# Editing a minibinder against an Oribacterium HicB-like protein

A helical glutamate, flanked by leucines and met by both arginine and tyrosine from the binder, marks this site on the target, a HicB-like antitoxin domain-containing protein from unclassified Oribacterium. All structures and binding outcomes here are computed, not measured.

Target: MAETNIVYPVIIKKDGDTYLVYVPDFDGMTEGTSLANAIEMARDYIGLACLEFDDRKEALPKMSTAEQAKMLAKEKADDEEFAFSDGEVTYVDLNLPKYKAQVRNQSVKKNCTLPQWLSEEAEEAGINFSKVLQDGLIAILRSRA

Starting 93-residue binder: SRRARLKLAINRLQILLRRAYYKGQEEAADEILDLLEEFVEEFDIDDEEVEEILEEMREILEEMKERNNPRDEEAYERLMELLERLEELVERQ

In silico complex, binder last:
């Protein structure tokens, strides 16, 4: 099956110097400092929301049309300042497999537990824990290829 | 309005927490604590449940900051749960 981006409508509304974003199918909001940044933040929000659905082992929401998105926005509006029914609708796509891969490749914090004596002696010696861990993991992984 | 600003503030907290958890961002706890303090200053509801929620969130975030562990699944799930309850309370004003 050829790769196909997922797509969702988002509604963008300028509020002062901020571009507010509503994503109806996820009932979520984000914001940007410009229209381009707001679209980028919307894409990232959708990616994060999809990761949550994967964690819960739930199917992703079905894509709404622009008209359905506006209807959902009207149902959620209870304040004119926060009303998205008069915002601009655009479709935002995301390559979900690529997004997941990019998240996996970012540097991450790992918690580990060490015997107290080892932790204290390593700290006193000025040892870089992260470097030792990375070098050790790489060596092990290379020896198992 | 105040209600809209509070909902936006809660949404910002949720986004930062998700980014910290899924992307492993190191400075997330500090950033979230700063926003929580701004939320407390703007959130003028004299409500015992709100105060308990904010205190518990602060405690969890301080522990996350001390351990420098943005990917603590248990902490993430609890914080998200607390934010949902906070959002419900804000909508009932």
């Amino acid at each position: 099956m050829a790769e196909t981006n997922i797509v969702y409508p988002v509604i963008i509304k300028k509020d002062g110097d901020t571009y507010l974003v509503y994503v109806p199918d996820f009932d979520g909001m984000t914001e940007g400092t410009s229209l381009a940044n707001a679209i980028e933040m919307a894409r990232d929000y959708i990616g994060l929301a999809c990761l949550e659905f994967d964690d819960r082992k739930e199917a992703l929401p079905k894509m709404s049309t622009a008209e359905q998105a506006k209807m959902l926005a009207k149902e959620k509006a209870d304040d004119e300042e926060f009303a998205f029914s008069d915002g601009e609708v655009t479709y935002v796509d995301l390559n979900l497999p690529k997004y997941k891969a990019q998240v996996r490749n970012q540097s991450v914090k790992k918690n580990c537990t060490l015997p107290q004596w080892l932790s204290e002696e390593a700290e006193e010696a000025g040892i870089n824990f992260s470097k030792v861990l990375q070098d050790g993991l790489i060596a092990i992984l290379r020896s198992r290829a | 309005s105040r209600r809209a600003r509070l909902k936006l503030a809660i949404n910002r907290l949720q986004i930062l927490l998700r980014r910290a958890y899924y992307k492993g961002q190191e400075e997330a706890a500090d950033e979230i604590l700063d926003l929580l303090e701004e939320f407390v200053e703007e959130f003028d509801i004299d409500d015992e449940e709100v105060e308990e929620i904010l205190e518990e969130m602060r405690e969890i975030l301080e522990e996350m900051k001390e351990r420098n562990n943005p990917r603590d699944e248990e902490a993430y799930e609890r914080l998200m749960e607390l934010l949902e309850r906070l959002e419900e309370l804000v909508e009932r004003q």

Each variant is made from, and compared with, the incumbent, the best design so far.

## R19M and N68Y

Binder R19, in helix 1, rests against target L48, while loop residue N68 grazes target N111. Once both edits are made, the binder is predicted to grip more loosely than the incumbent does.

Y68 settles against target N111 and C112, but M19 only skims L48, and binder R18 loses its packing against target E52. The loop's gain may not repay the helix's losses.

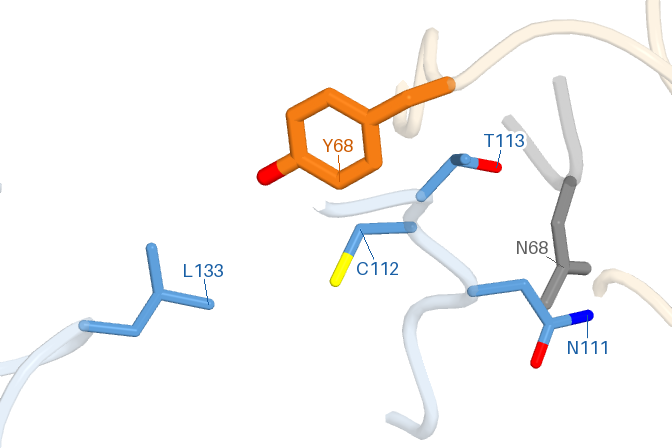
N68Y near target N111 and C112, with the old binder overlaid on the new pose (old side chain gray, new orange, target blue). Dashes in these pictures mark polar contacts in a single prediction; some don't hold up in repeat predictions, and the text doesn't count them.

## Y22F and R71K

Binder Y22, in helix 1, lies against target L48, L51, E52 and D55 and hydrogen-bonds to D55; loop residue R71 brushes target V103. Should these edits be made, recognition is expected to deteriorate.

F22 keeps only target L51 and E52, K71 has no stable partner, and binder R18 no longer lies against E52. Either edit could be responsible.

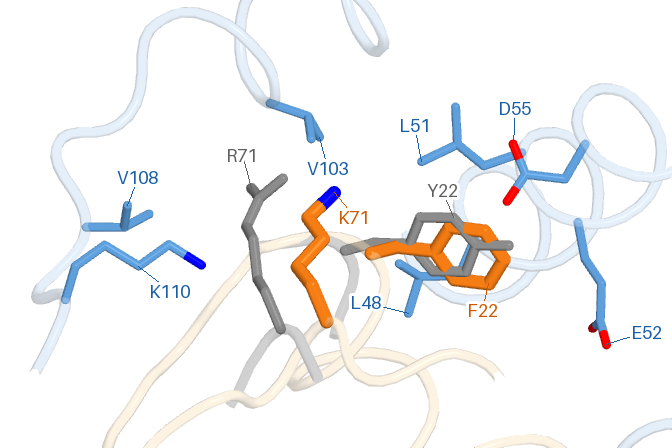
Y22F and R71K with target L48, L51, E52, D55 and V103.

## R18M

Binder R18, in helix 1, leans on target E52 and forms a salt bridge with it. For the binder carrying R18M, modelled association is favored over the incumbent.

M18 touches target L48 as well as E52, and binder Y76 closes against E52, though binder I15 leaves target T30. Covering the leucine plausibly outweighs the salt bridge. R18M is carried forward.

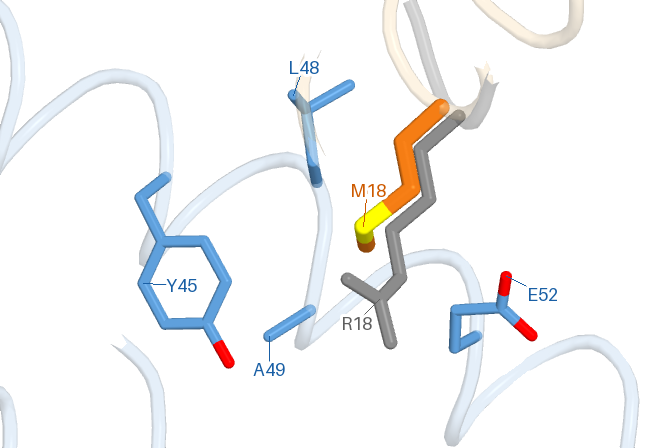
R18M with target Y45, L48, A49 and E52.

## Y22S and R71A

Binder Y22 spans target L48, L51, E52 and D55, while R71 just reaches target V103. The binder bearing these edits is predicted to engage far less tightly than the incumbent does.

S22 makes only glancing contacts, A71 makes no lasting ones, and the pose shifts. Losing the ring probably removes an anchor, although R71A may contribute.

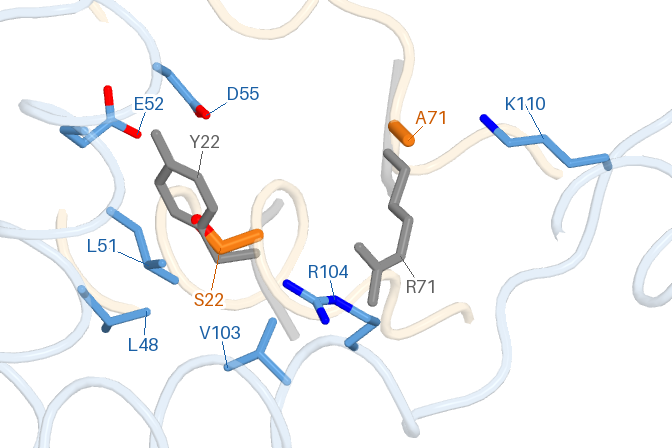
Y22S and R71A with target L48, L51, D55 and V103.

## R12Y

Binder R12, in helix 1, lies along target E31 in a salt bridge. Introduced into this binder, R12Y is a predicted setback.

Y12 finds no stable partner, although binder L8 gains target F82. The likely cost is the charge pair, which neutral tyrosine cannot replace.

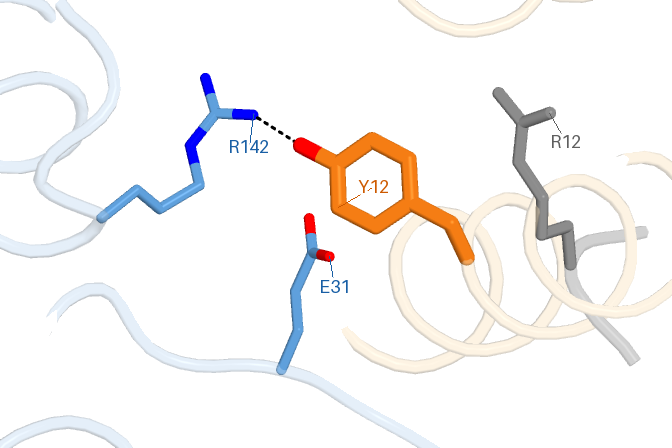
R12Y with target E31 and R142.

## R3V and L8D

In binder helix 1, R3 has no lasting contact and L8 sits against target L20. Once these edits are made, the binder is expected to grip far more loosely than the incumbent does.

V3 stays unengaged, while D8 puts a negative charge near target E31. Repulsion and lost hydrophobic contact suggest L8D as the cause, though it is not tested alone.

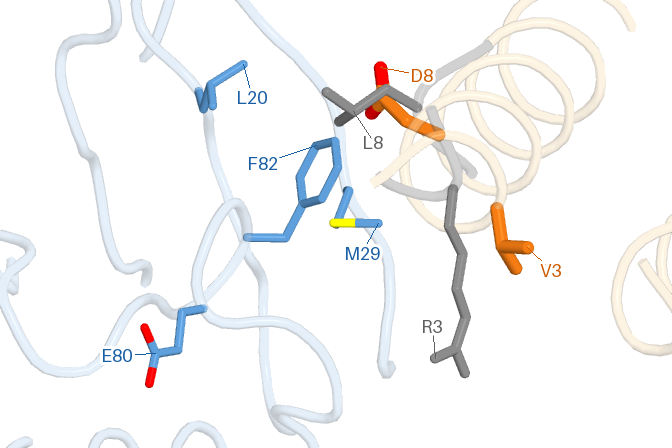
L8D and R3V with target L20, M29, E80 and F82.

## Y22H and K23D

Binder Y22 covers the target's L48/L51 patch and bonds to D55; its helix neighbor K23 forms a salt bridge with target D44. Should both edits be made, predicted recognition deteriorates.

H22 keeps the leucines and hydrogen-bonds to target E52, and binder R19 gains L48. D23 merely grazes target V103, Q106 and V108. Reversing the charge near D44 may be the problem.

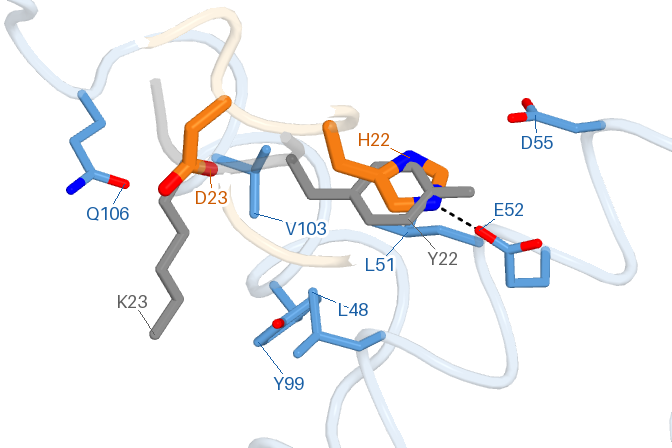
Y22H and K23D with target L48, L51, E52, V103 and Q106.

## Y22F and K23W

Binder Y22 hydrogen-bonds to target D55, and K23 pairs with target D44. For the binder carrying these edits, computed association is on par with the incumbent, which stays.

F22 contacts target L51, E52 and D55. W23 nestles against target Y99, Q102 and V103 and hydrogen-bonds to Y99. The lost polar contacts may be dispensable or offset by the new ones.

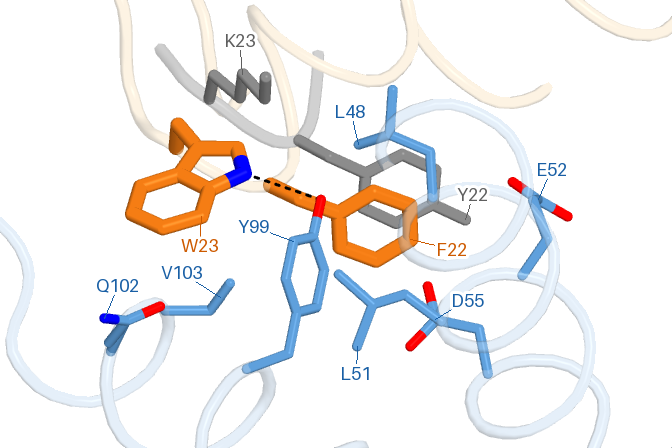
Y22F and K23W with target L51, E52, D55, Y99, Q102 and V103.

## R12H and Y76R

Binder R12 pairs with target E31, while Y76, in helix 4, touches and hydrogen-bonds to target E52. The binder bearing both edits is modelled to engage far less tightly than the incumbent does.

H12 scarcely reaches E31. R76 forms a salt bridge with E52, and binder Y22 and N68 gain hydrogen bonds to the target backbone. Losing the E31 pair probably hurts again, but the contacts do not explain so large a drop.

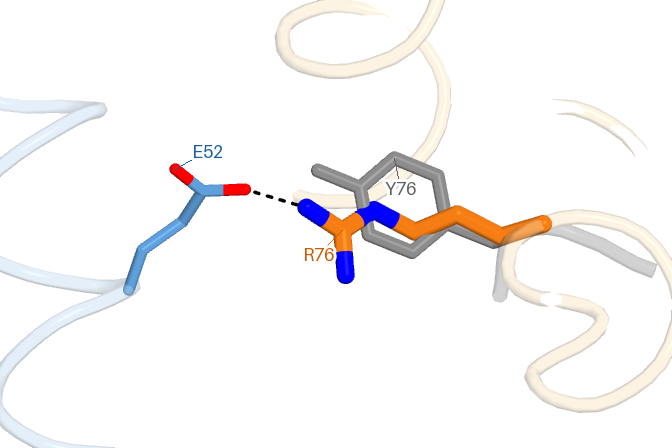
Y76R with target E52.

## K23M and Y76F

Binder K23 pairs with target D44, and Y76 hydrogen-bonds to target E52. Introduced together, these edits are a predicted setback for binding.

M23 rests on target V103, and F76 only brushes E52. Despite contacts gained elsewhere, removing a hydrogen-bond donor from beside the glutamate may be costly; neither edit is isolated.

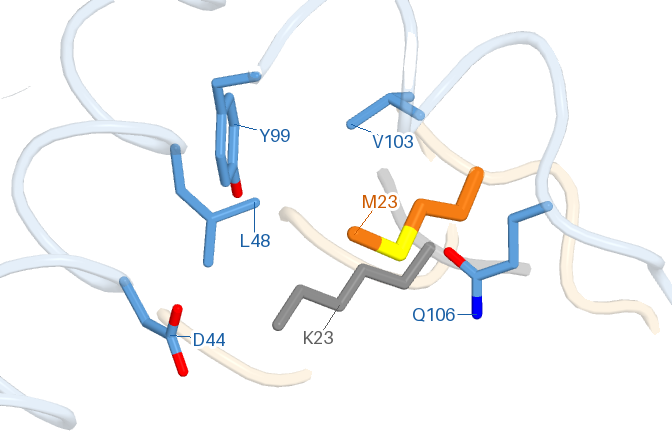
K23M with target D44, Y99, V103 and Q106.

## Y22H

Binder Y22 lies across target L48, L51, E52 and D55, bonding to D55. Once Y22H is made, the binder is predicted to grip about as tightly as the incumbent, which stays.

H22 retains the leucines and hydrogen-bonds to E52 instead, while binder I15 regains target T30. A smaller ring apparently suffices, which points to K23D as the liability in the earlier pairing.

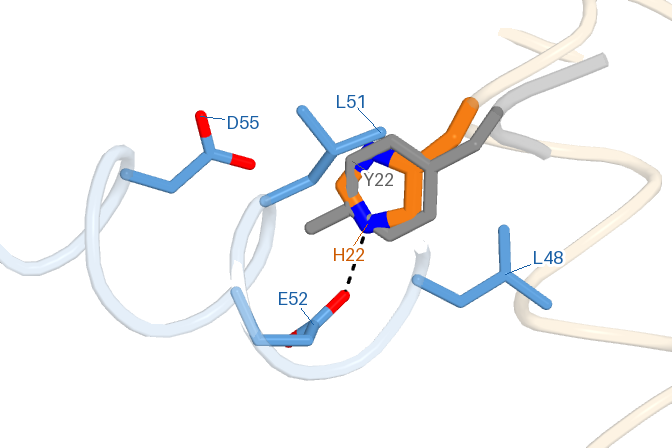
Y22H with target L48, L51, E52 and D55.

## L8M

Binder L8 touches target L20. Should L8M be made, recognition is expected to continue essentially unaltered, so the incumbent stays.

M8 meets target M29 and F82 instead, seemingly trading one hydrophobic contact surface for an equivalent one.

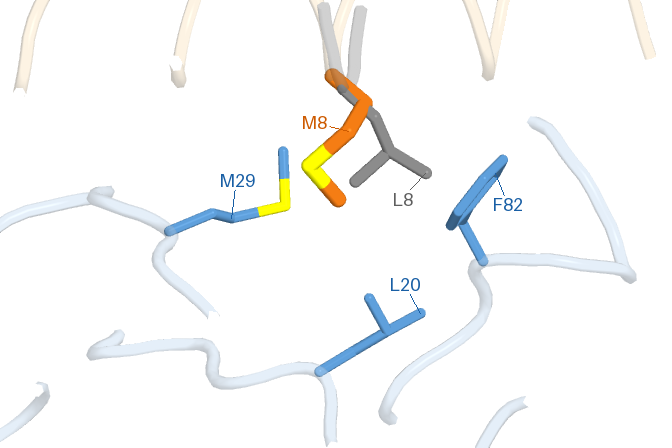
L8M with target L20, M29 and F82.

## A4V and K7R

Early in the incumbent's helix 1, A4 skims target D79 and K7 has no stable partner. For the binder carrying these edits, predicted association is favored over the incumbent.

V4 meets target F82. R7 lies along target M29, forms a salt bridge with D27 and hydrogen-bonds to the backbones of D27 and K76. Valine's added bulk and arginine's broad hydrogen-bonding head may both help. Both edits are carried forward.

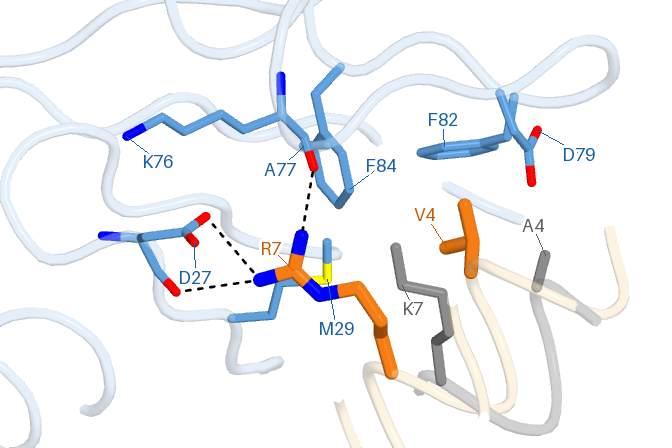
K7R and A4V with target D27, M29, K76, D79 and F82.

## N11S and Y76H

Binder N11, in helix 1, touches target M29 and hydrogen-bonds to its backbone; Y76 touches and bonds to target E52. The binder bearing these edits is predicted to engage more tightly than the incumbent does.

The smaller S11 and H76 preserve those hydrogen bonds, and binder M18 gains target Y45. Shorter side chains may allow closer seating, though neither edit can be credited alone. Both are carried forward.

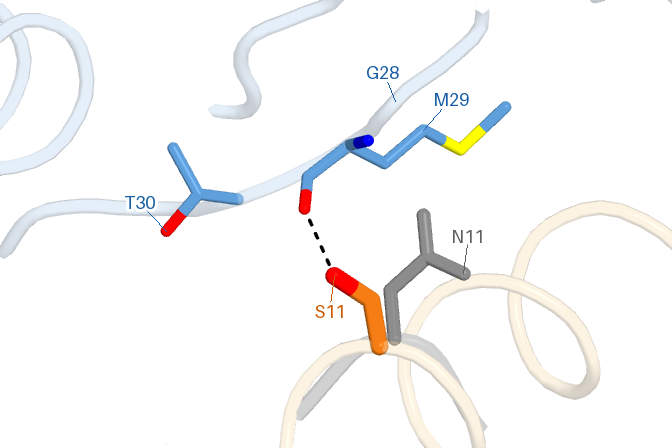
N11S with target G28, M29 and T30.

## K23A and E26L

Binder K23 now touches target V103 and Q106 while pairing with D44; loop residue E26 grazes target K109. Introduced into this binder, the edits are a neutral change for predicted binding and are not kept.

A23 and L26 make only faint contacts. Binder R3, L8 and R19 gain contacts, while S11 loses its packing against target M29. The lysine's salt bridge appears replaceable.

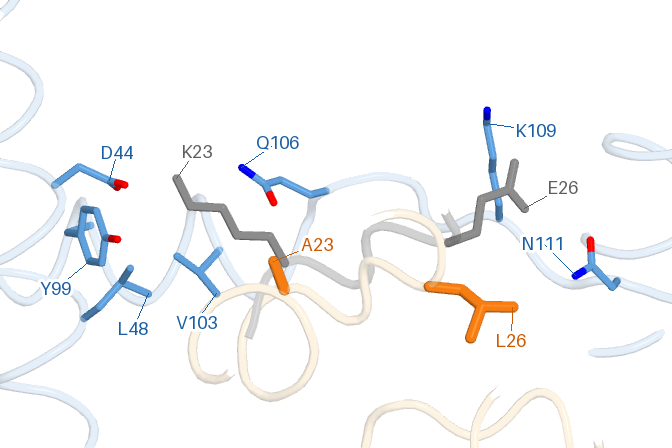
K23A and E26L with target D44, V103, Q106 and K109.

## Y22F and K23A

Binder Y22 covers the leucine patch and now hydrogen-bonds to target E52, D55 and the L51 backbone; K23 pairs with target D44. Once both edits are made, the binder is expected to grip about as tightly as the incumbent, which stays.

F22 lies against target L51, E52 and D55, and A23 hardly reaches the target. Nearby packing rearranges, with gains and losses. The ring seems to matter more than its hydroxyl.

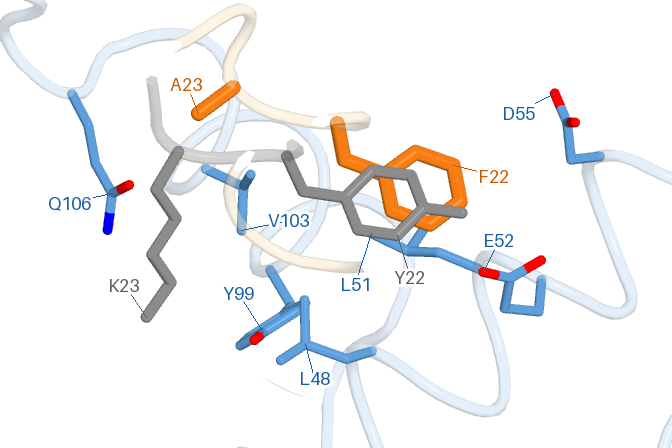
Y22F and K23A with target L51, E52, D55, V103 and Q106.

## A4V, K7R, N11S, R18M and Y76H together

The overall best design carries these five edits. It is predicted to bind far better than the start, with a confidently modelled interface.

Final binder: SRRVRLRLAISRLQILLMRAYYKGQEEAADEILDLLEEFVEEFDIDDEEVEEILEEMREILEEMKERNNPRDEEAHERLMELLERLEELVERQ

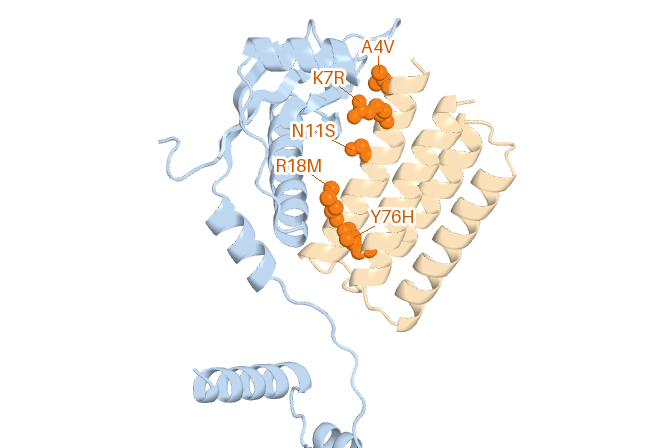
The whole final complex, target pale blue and binder pale orange, with side chains that differ from the start as orange spheres.

## What this target wants

The predictions favor an interface carried by binder helix 1. It needs nonpolar side chains at 8, near target L20 and M29, and at 18, where methionine meets target Y45, L48 and E52. Arginine suits 12, opposite target E31, and an aromatic ring suits 22, over target L51.

Valine at 4 with arginine at 7 is favored as a pair, reaching target F82 and D27. So are serine at 11 and histidine at 76, compact hydrogen-bond partners for the target's M29 backbone and E52 side chain. Binder position 23 is more permissive, accepting alanine or tryptophan in the combinations tried.

The predictions argue against replacing binder R12. Less certainly, because the evidence comes from paired edits, they disfavor aspartate at 8 or 23, serine at 22, phenylalanine or arginine at 76, and replacing R19 or R71.